Substitutions in a minibinder against a Xenorhabdus RHS repeat protein

The starting design was a helical minibinder of 80 residues with no reliably predicted placement on its target, an RHS repeat domain-containing protein from Xenorhabdus koppenhoeferi. All structures and effects on binding described here were computed, not measured.

Target sequence, possibly a single domain of the protein: EITLADGVTQKLEYDSEHRVAAVTDGEGRTTRYTYGAFDLLNQVTRPDGTTLHFSYDRLTRLNSVTASTGETYR

Starting binder sequence: SRERLYELASEAATDPIEFLESMGLSPSEFMQVASKFSIVMKALNKVAAASEEEKEEKVEDFEEAVEDFDEVIEEILANQ

A model of the two together, with the target as the first chain:
């Protein structure tokens, strides 16, 4: 649990590998994270349930971000 | 410095994509920020996994990743 300078508290949850798996803000909104190969962040689930998928090239550089709503950023 | 790390992790976690979209970023700028964010998360996880001997080094690496993330954001805002 983390308290910001203005008194807002953020709660962090960790997965079995001790990686940050969820953050809940002071409004009760939770953002979740999953990880793939090489502990690279591979997915962010936003509080509204939409997801962002992170794709990497062979050099582990971020190649694209694709939203569950169909948007792709390159 | 540990408090700083937690604050930045919280900022990255709350709504990073909506924040980026509100800035009017080009696809290239968006990808630069997203890339730095993924590096920040990887560094944070290394701090969590570090032994007592390695902990200080991993914290320094995390702080550097956070500074790089902040610099990208500031540079993008300055160019608008």
């Amino acid at each position: 649990e983390i308290t910001l300078a203005d008194g807002v508290t953020q709660k962090l949850e960790y997965d079995s590998e001790h990686r940050v798996a969820a953050v809940t803000d002071g409004e009760g909104r939770t953002t979740r994270y999953t990880y793939g190969a090489f502990d690279l962040l591979n997915q962010v689930t936003r509080p509204d349930g939409t997801t962002l998928h992170f794709s990497y090239d062979r050099l582990t550089r971020l190649n694209s971000v694709t939203a569950s709503t169909g948007e792709t950023y390159r | 410095s540990r408090e700083r790390l937690y604050e930045l992790a919280s900022e990255a976690a709350t709504d990073p994509i909506e924040f980026l979209e509100s800035m009017g970023l080009s696809p290239s700028e968006f990808m630069q920020v997203a890339s730095k964010f993924s590096i920040v998360m990887k560094a944070l996880n290394k701090v969590a996994a570090a032994s007592e001997e390695e902990k200080e080094e991993k914290v320094e690496d995390f702080e550097e990743a956070v500074e790089d993330f902040d610099e990208v954001i500031e540079e993008i805002l300055a160019n608008q």

Each step was made from, and compared with, the best design up to that point, called the parent sequence. All substitutions were in the binder.

1. F30->L, in helix 3, had a neutral predicted effect. The smaller, aliphatic leucine lay against target Y73, but the starting pose was too uncertain to show what the phenylalanine ring had been doing. The starting design remained the parent sequence.

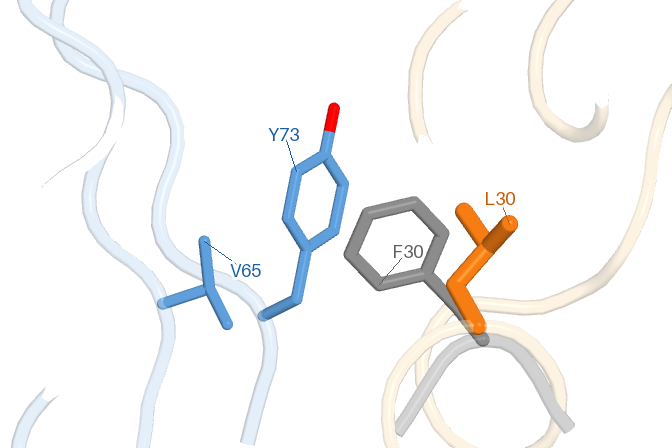
F30->L near target V65 and Y73, with the old side chain in gray, the new one in orange and target residues in blue. The close-ups each come from a single predicted structure, whose polar contacts are dashed; the description keeps to bonds found in a majority of the models.

2. For Y6->W, in helix 1, the predicted effect was also neutral. Tryptophan offered a larger ring system than tyrosine, yet it found no consistent partner on the target, and the substitution was dropped.

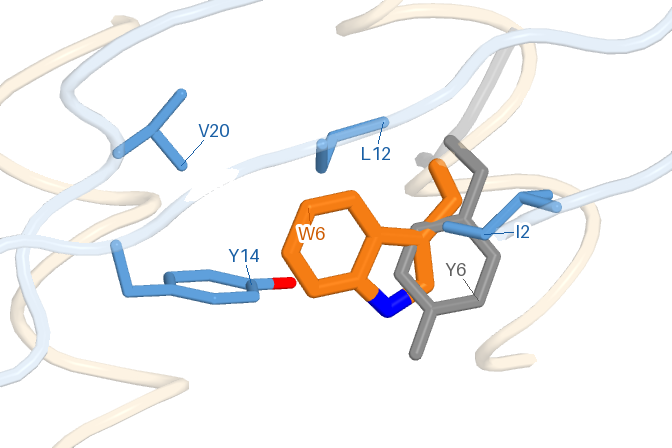
Y6->W with target I2, L12, Y14 and V20.

3. E21->L, in helix 2, left predicted binding essentially unchanged. A negative charge gave way to a hydrophobic side chain, but the binder's placement was uncertain with either one. E21 was retained.

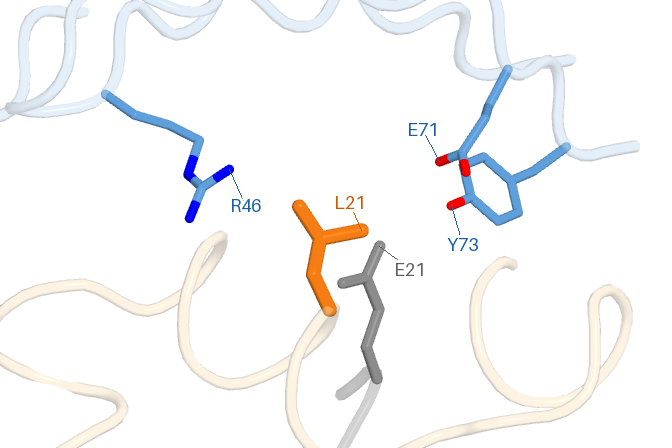
E21->L with target R46, E71 and Y73.

4. The predicted effect of N45->A, in helix 3, was negative. Alanine removed an amide able to both donate and accept hydrogen bonds. Neither design had a dependable pose, so the loss could not be traced to a contact, and N45 stayed.

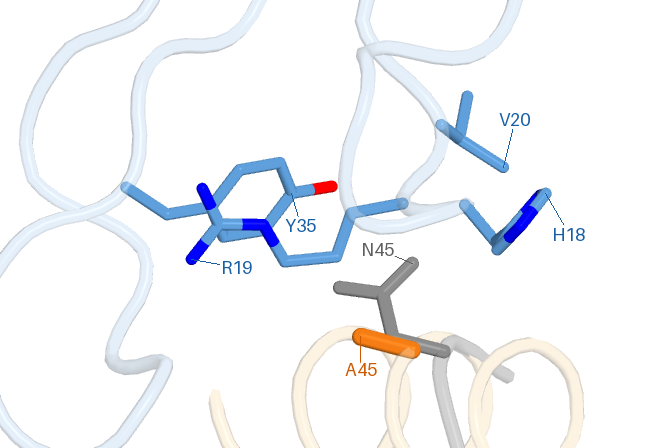
N45->A beside target H18, R19, V20 and Y35.

5. Y6->F was neutral in its predicted effect. Without its hydroxyl, the helix 1 ring rested on target I2. This was a reasonable hydrophobic pairing, but it brought no advantage over the parent sequence and was not kept.

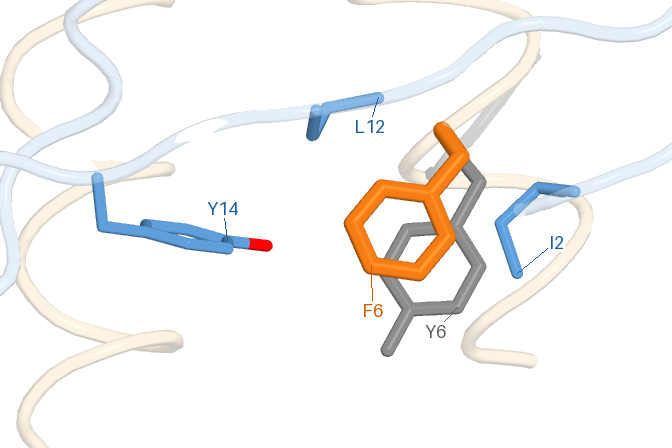
Y6->F with target I2, L12 and Y14.

6. E21->H made no appreciable difference to predicted binding. Like leucine at this helix 2 position, the imidazole left the binder without a settled placement, and the parent sequence stood.

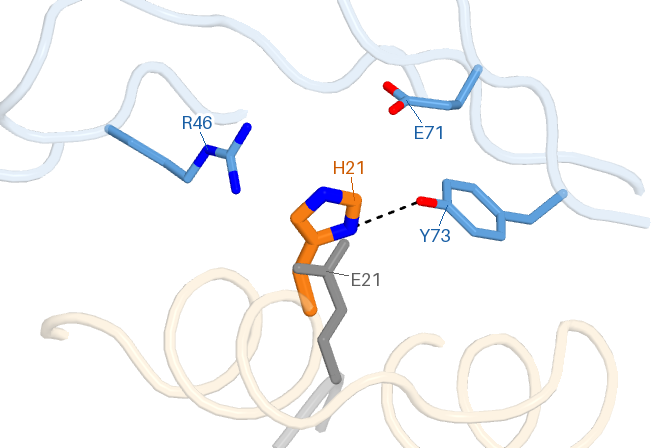
E21->H near target R46, E71 and Y73.

7. M31->L, in helix 3, gave a neutral predicted effect. A flexible hydrophobic side chain became a branched one of similar size, with the pose unresolved before and after. Methionine was retained.

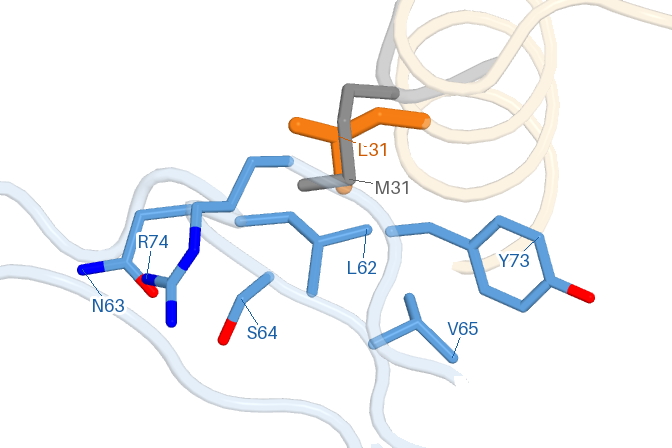
M31->L among target L62, N63, S64, V65, Y73 and R74.

8. Y6->I + M31->D + N45->V had a negative predicted effect. The set removed an aromatic ring from helix 1, and in helix 3 it introduced a charge and removed an amide. No trustworthy pose emerged to explain the result. Losing N45 may have contributed, as in step 4, but the substitutions could not be judged separately, and all were discarded.

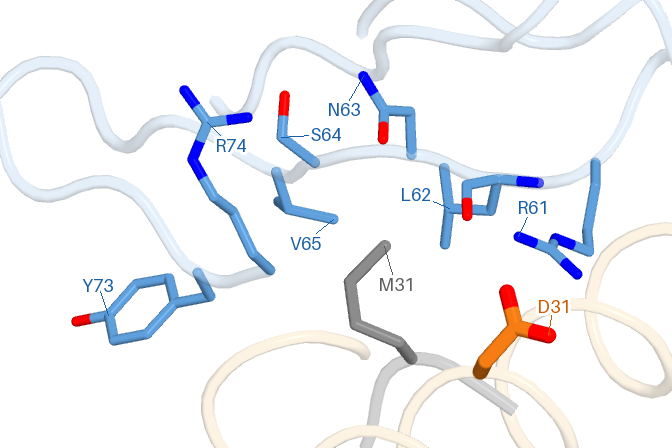
M31->D with target residues including R61, L62, V65, Y73 and R74.

9. With E3->D, in helix 1, the predicted effect was neutral. Aspartate kept the negative charge on a shorter side chain and only grazed target A5, while the glutamate had had no reliable placement. The starting design was still the parent sequence.

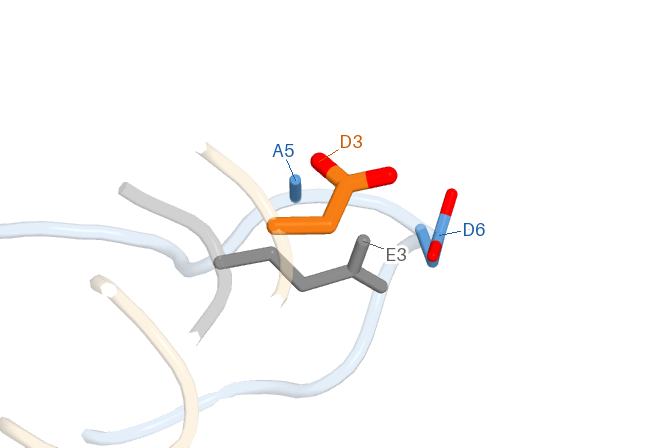
E3->D near target A5 and D6, with the old binder laid onto the new pose.

10. A13->L, in helix 1, had a strongly positive predicted effect. Where the alanine design had lacked a defined pose, L13 settled against target L4 and made a backbone hydrogen bond to target Y33, a strand residue. The larger hydrophobic side chain probably reached nonpolar surface that a methyl group could not, helping to fix the helix in place. A backbone bond does not require leucine, so it more likely reflected that seating. This design became the parent sequence.

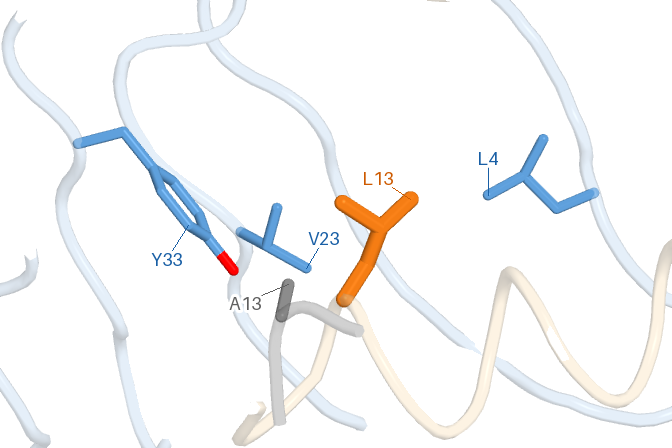
A13->L with target L4, V23 and Y33.

11. The predicted effect of N45->Y was strongly negative. In the parent sequence, N45 of helix 3 lay against target R19 and Y35 and formed hydrogen bonds to Y35 and the backbone of target V20. With tyrosine, the binder no longer had a reliable pose. The site appeared to suit a compact amide, whose bonding geometry neither a bulky phenol nor the earlier alanine could reproduce. N45 was kept.

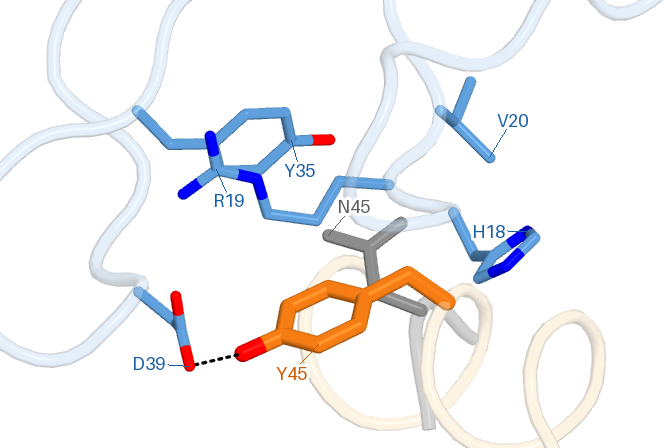
N45->Y beside target H18, R19, V20, Y35 and D39.

12. E21->Q + K42->Y + N45->V produced a negative predicted effect. In helix 2, the salt bridge from E21 to target R46 became a hydrogen bond from uncharged glutamine. In helix 3, K42 had bonded to the backbone of target F38, whereas tyrosine only brushed target F38, D39 and L40. V45 touched target R19, Y35 and D39 but could not make the asparagine's hydrogen bonds.

Elsewhere, binder L13 shifted from target L4 to V23, and binder K46 gained a salt bridge with target D39. Binder Y6 left target L4, and binder S10 lost its backbone hydrogen bond to target Q10. Weaker polar anchoring and a disturbed helix 1 plausibly outweighed the gains, though no single substitution could be blamed. None was carried forward.

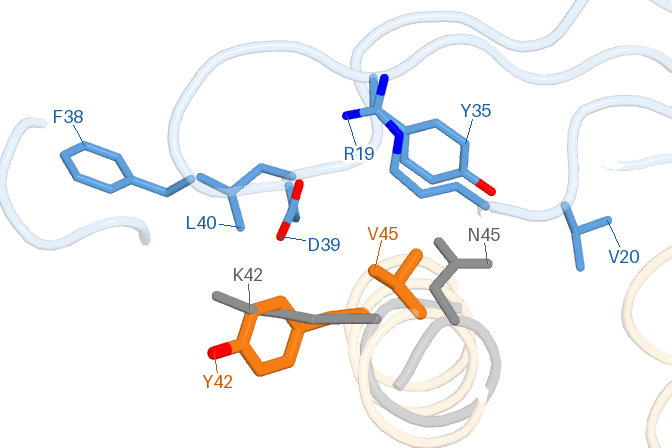
N45->V and K42->Y with target R19, V20, Y35, F38, D39 and L40.

13. For M23->L + E29->Q + S38->A, the predicted effect was positive. Position 23 in helix 2 and position 29 in helix 3 had no lasting contact with the target before or after. A38, also in helix 3, skimmed target L41 and Y56 just as serine had. The contacts therefore did not explain the gain. Alanine's greater helix propensity, or the removal of a negative charge, might have helped, but neither was tested alone. All three substitutions entered the parent sequence.

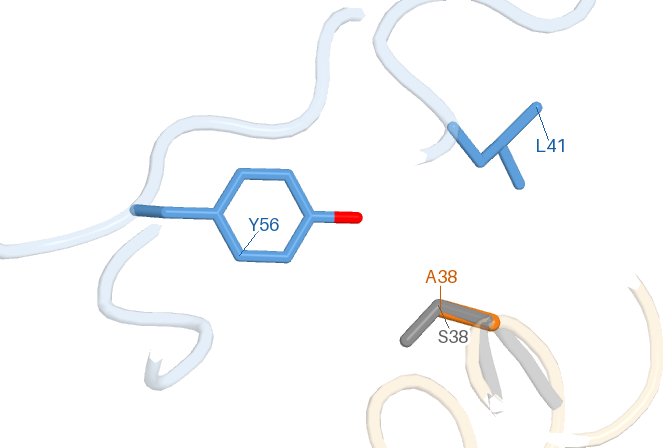
S38->A near target L41 and Y56.

14. F30->L, repeated on the current parent sequence, had a strongly negative predicted effect. The F30 ring in helix 3 had rested on the target strand residues V65 and Y73. Leucine held no stable contact, and binder P16 also came away from target T31. The same substitution had been neutral in step 1, where leucine did reach Y73. This suggested that the ring's size and flat face mattered once the binder had a defined seat, while the poorly placed starting design had little to lose. F30 was retained.

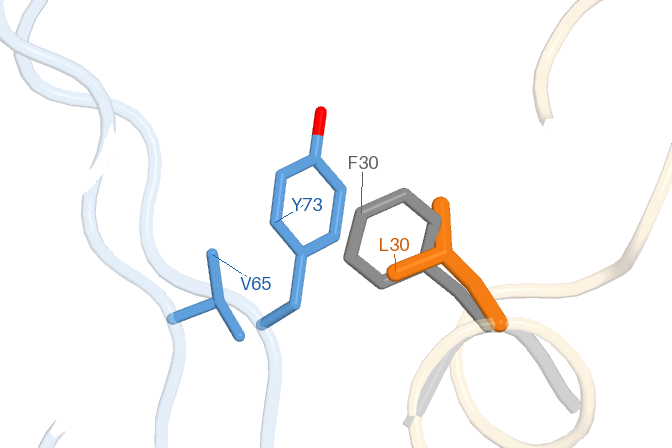
F30->L with target V65 and Y73.

15. T14->N, at the end of helix 1, was positive in its predicted effect. Asparagine did what threonine had done, hydrogen bonding to target Q10, lying against target D25 and making a backbone hydrogen bond to target T31. Nearby, binder L13 gained contact with target V23, while binder P16 lost contact with target T31. Replacing a beta-branched residue may have let the helix end sit more comfortably, but the unchanged contacts at position 14 gave no clear explanation. N14 was carried forward.

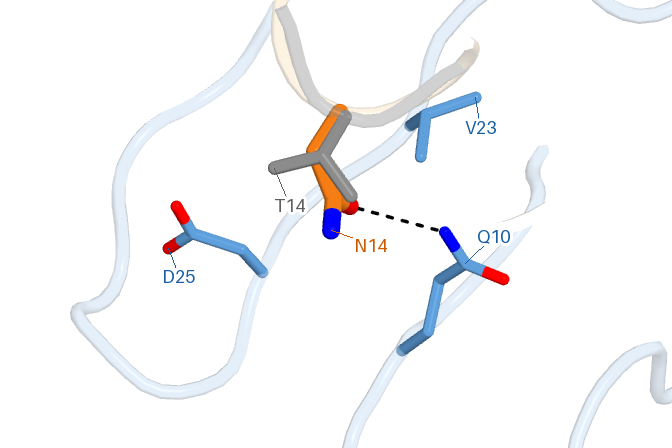
T14->N beside target Q10, V23 and D25.

16. S10->Q + K42->R + N45->T had a strongly negative predicted effect. In helix 1, S10 had touched target L4 and hydrogen bonded to target Q10 through both backbone and side chain. Glutamine kept only the backbone bond and lay against target A5 and Q10 instead. In helix 3, R42 preserved the bond to the target F38 backbone and added contact with target D39 and L40. T45 stayed against target R19 and Y35 but, despite its hydroxyl, made none of the asparagine's hydrogen bonds.

Binder M41 moved from target V20 to Y35, binder K46 formed a salt bridge with target D39, and binder A48 met target H18. Meanwhile, binder N14 lost target D25 and binder L44 lost target I2. The new contacts apparently did not compensate for the lost hydrogen bonds and hydrophobic packing. The result agreed with the other replacements of N45, although that position's share was not isolated. The parent sequence was unchanged.

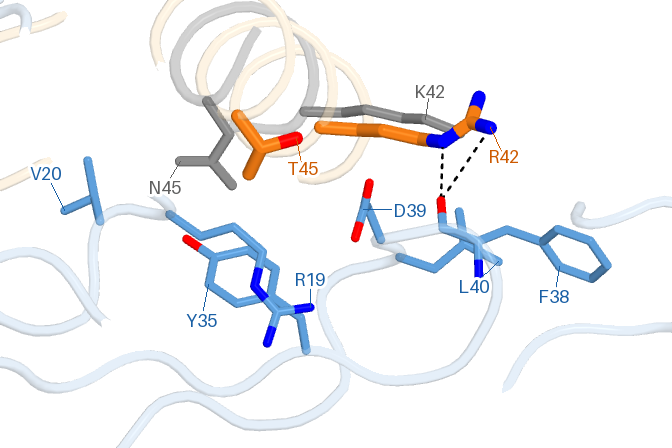
N45->T and K42->R with target R19, V20, Y35, F38, D39 and L40.

The best design overall came from step 15 and carried A13->L + T14->N + M23->L + E29->Q + S38->A. Its predicted binding was far better than that of the starting design, and its interface was modelled with confidence.

Final binder sequence: SRERLYELASEALNDPIEFLESLGLSPSQFMQVASKFAIVMKALNKVAAASEEEKEEKVEDFEEAVEDFDEVIEEILANQ

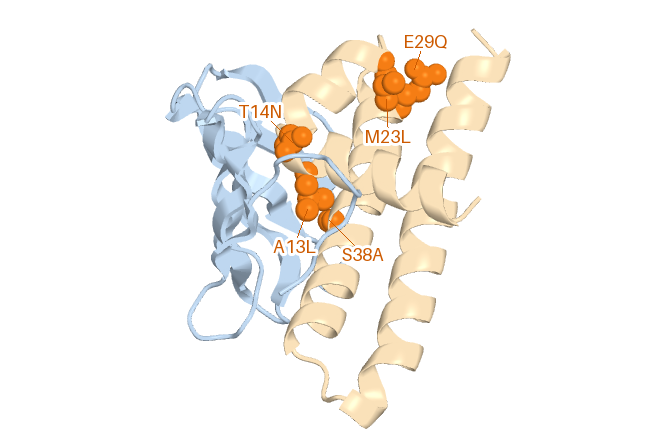
The final complex, with the target in pale blue, the binder in pale orange and side chains that differ from the start as orange spheres.

Against this target, the predictions favored hydrophobic side chains laid across the strands and adjoining loops, together with well-placed polar groups. In helix 1, leucine at position 13 gave the clearest gain, and in the final model it lay on target V23 with a backbone bond to target Y33. Asparagine was preferred to threonine at position 14, and both it and the small, polar S10 bonded to target Q10. Binder Y6 and S10, with F62 from helix 4, covered target L4. Just beyond helix 1, the acidic D15 paired with target R46, P16 rested on target Y33 and V44, and I17 on target R46 and L52, although these positions were never varied.

In helix 3, the predictions favored an aromatic ring at position 30, facing target V65 and Y73, and asparagine at position 45, bonding to target Y35 and the V20 backbone. Nonpolar residues supplied much of the remaining surface: M31 lay along target L62 to V65, Y73 and R74, F37 and M41 shared target Y33, L44 and V47 shared target I2, and A48 met target Y14. Binder K42 reached the target F38 backbone, but was never changed alone.

The predictions argued against shrinking F30 to leucine in a seated binder, and against replacing N45, since every design lacking it fared worse than its parent sequence. They also disfavored the combinations that picked up new contacts around target D39 while giving up existing hydrogen bonds and hydrophobic packing.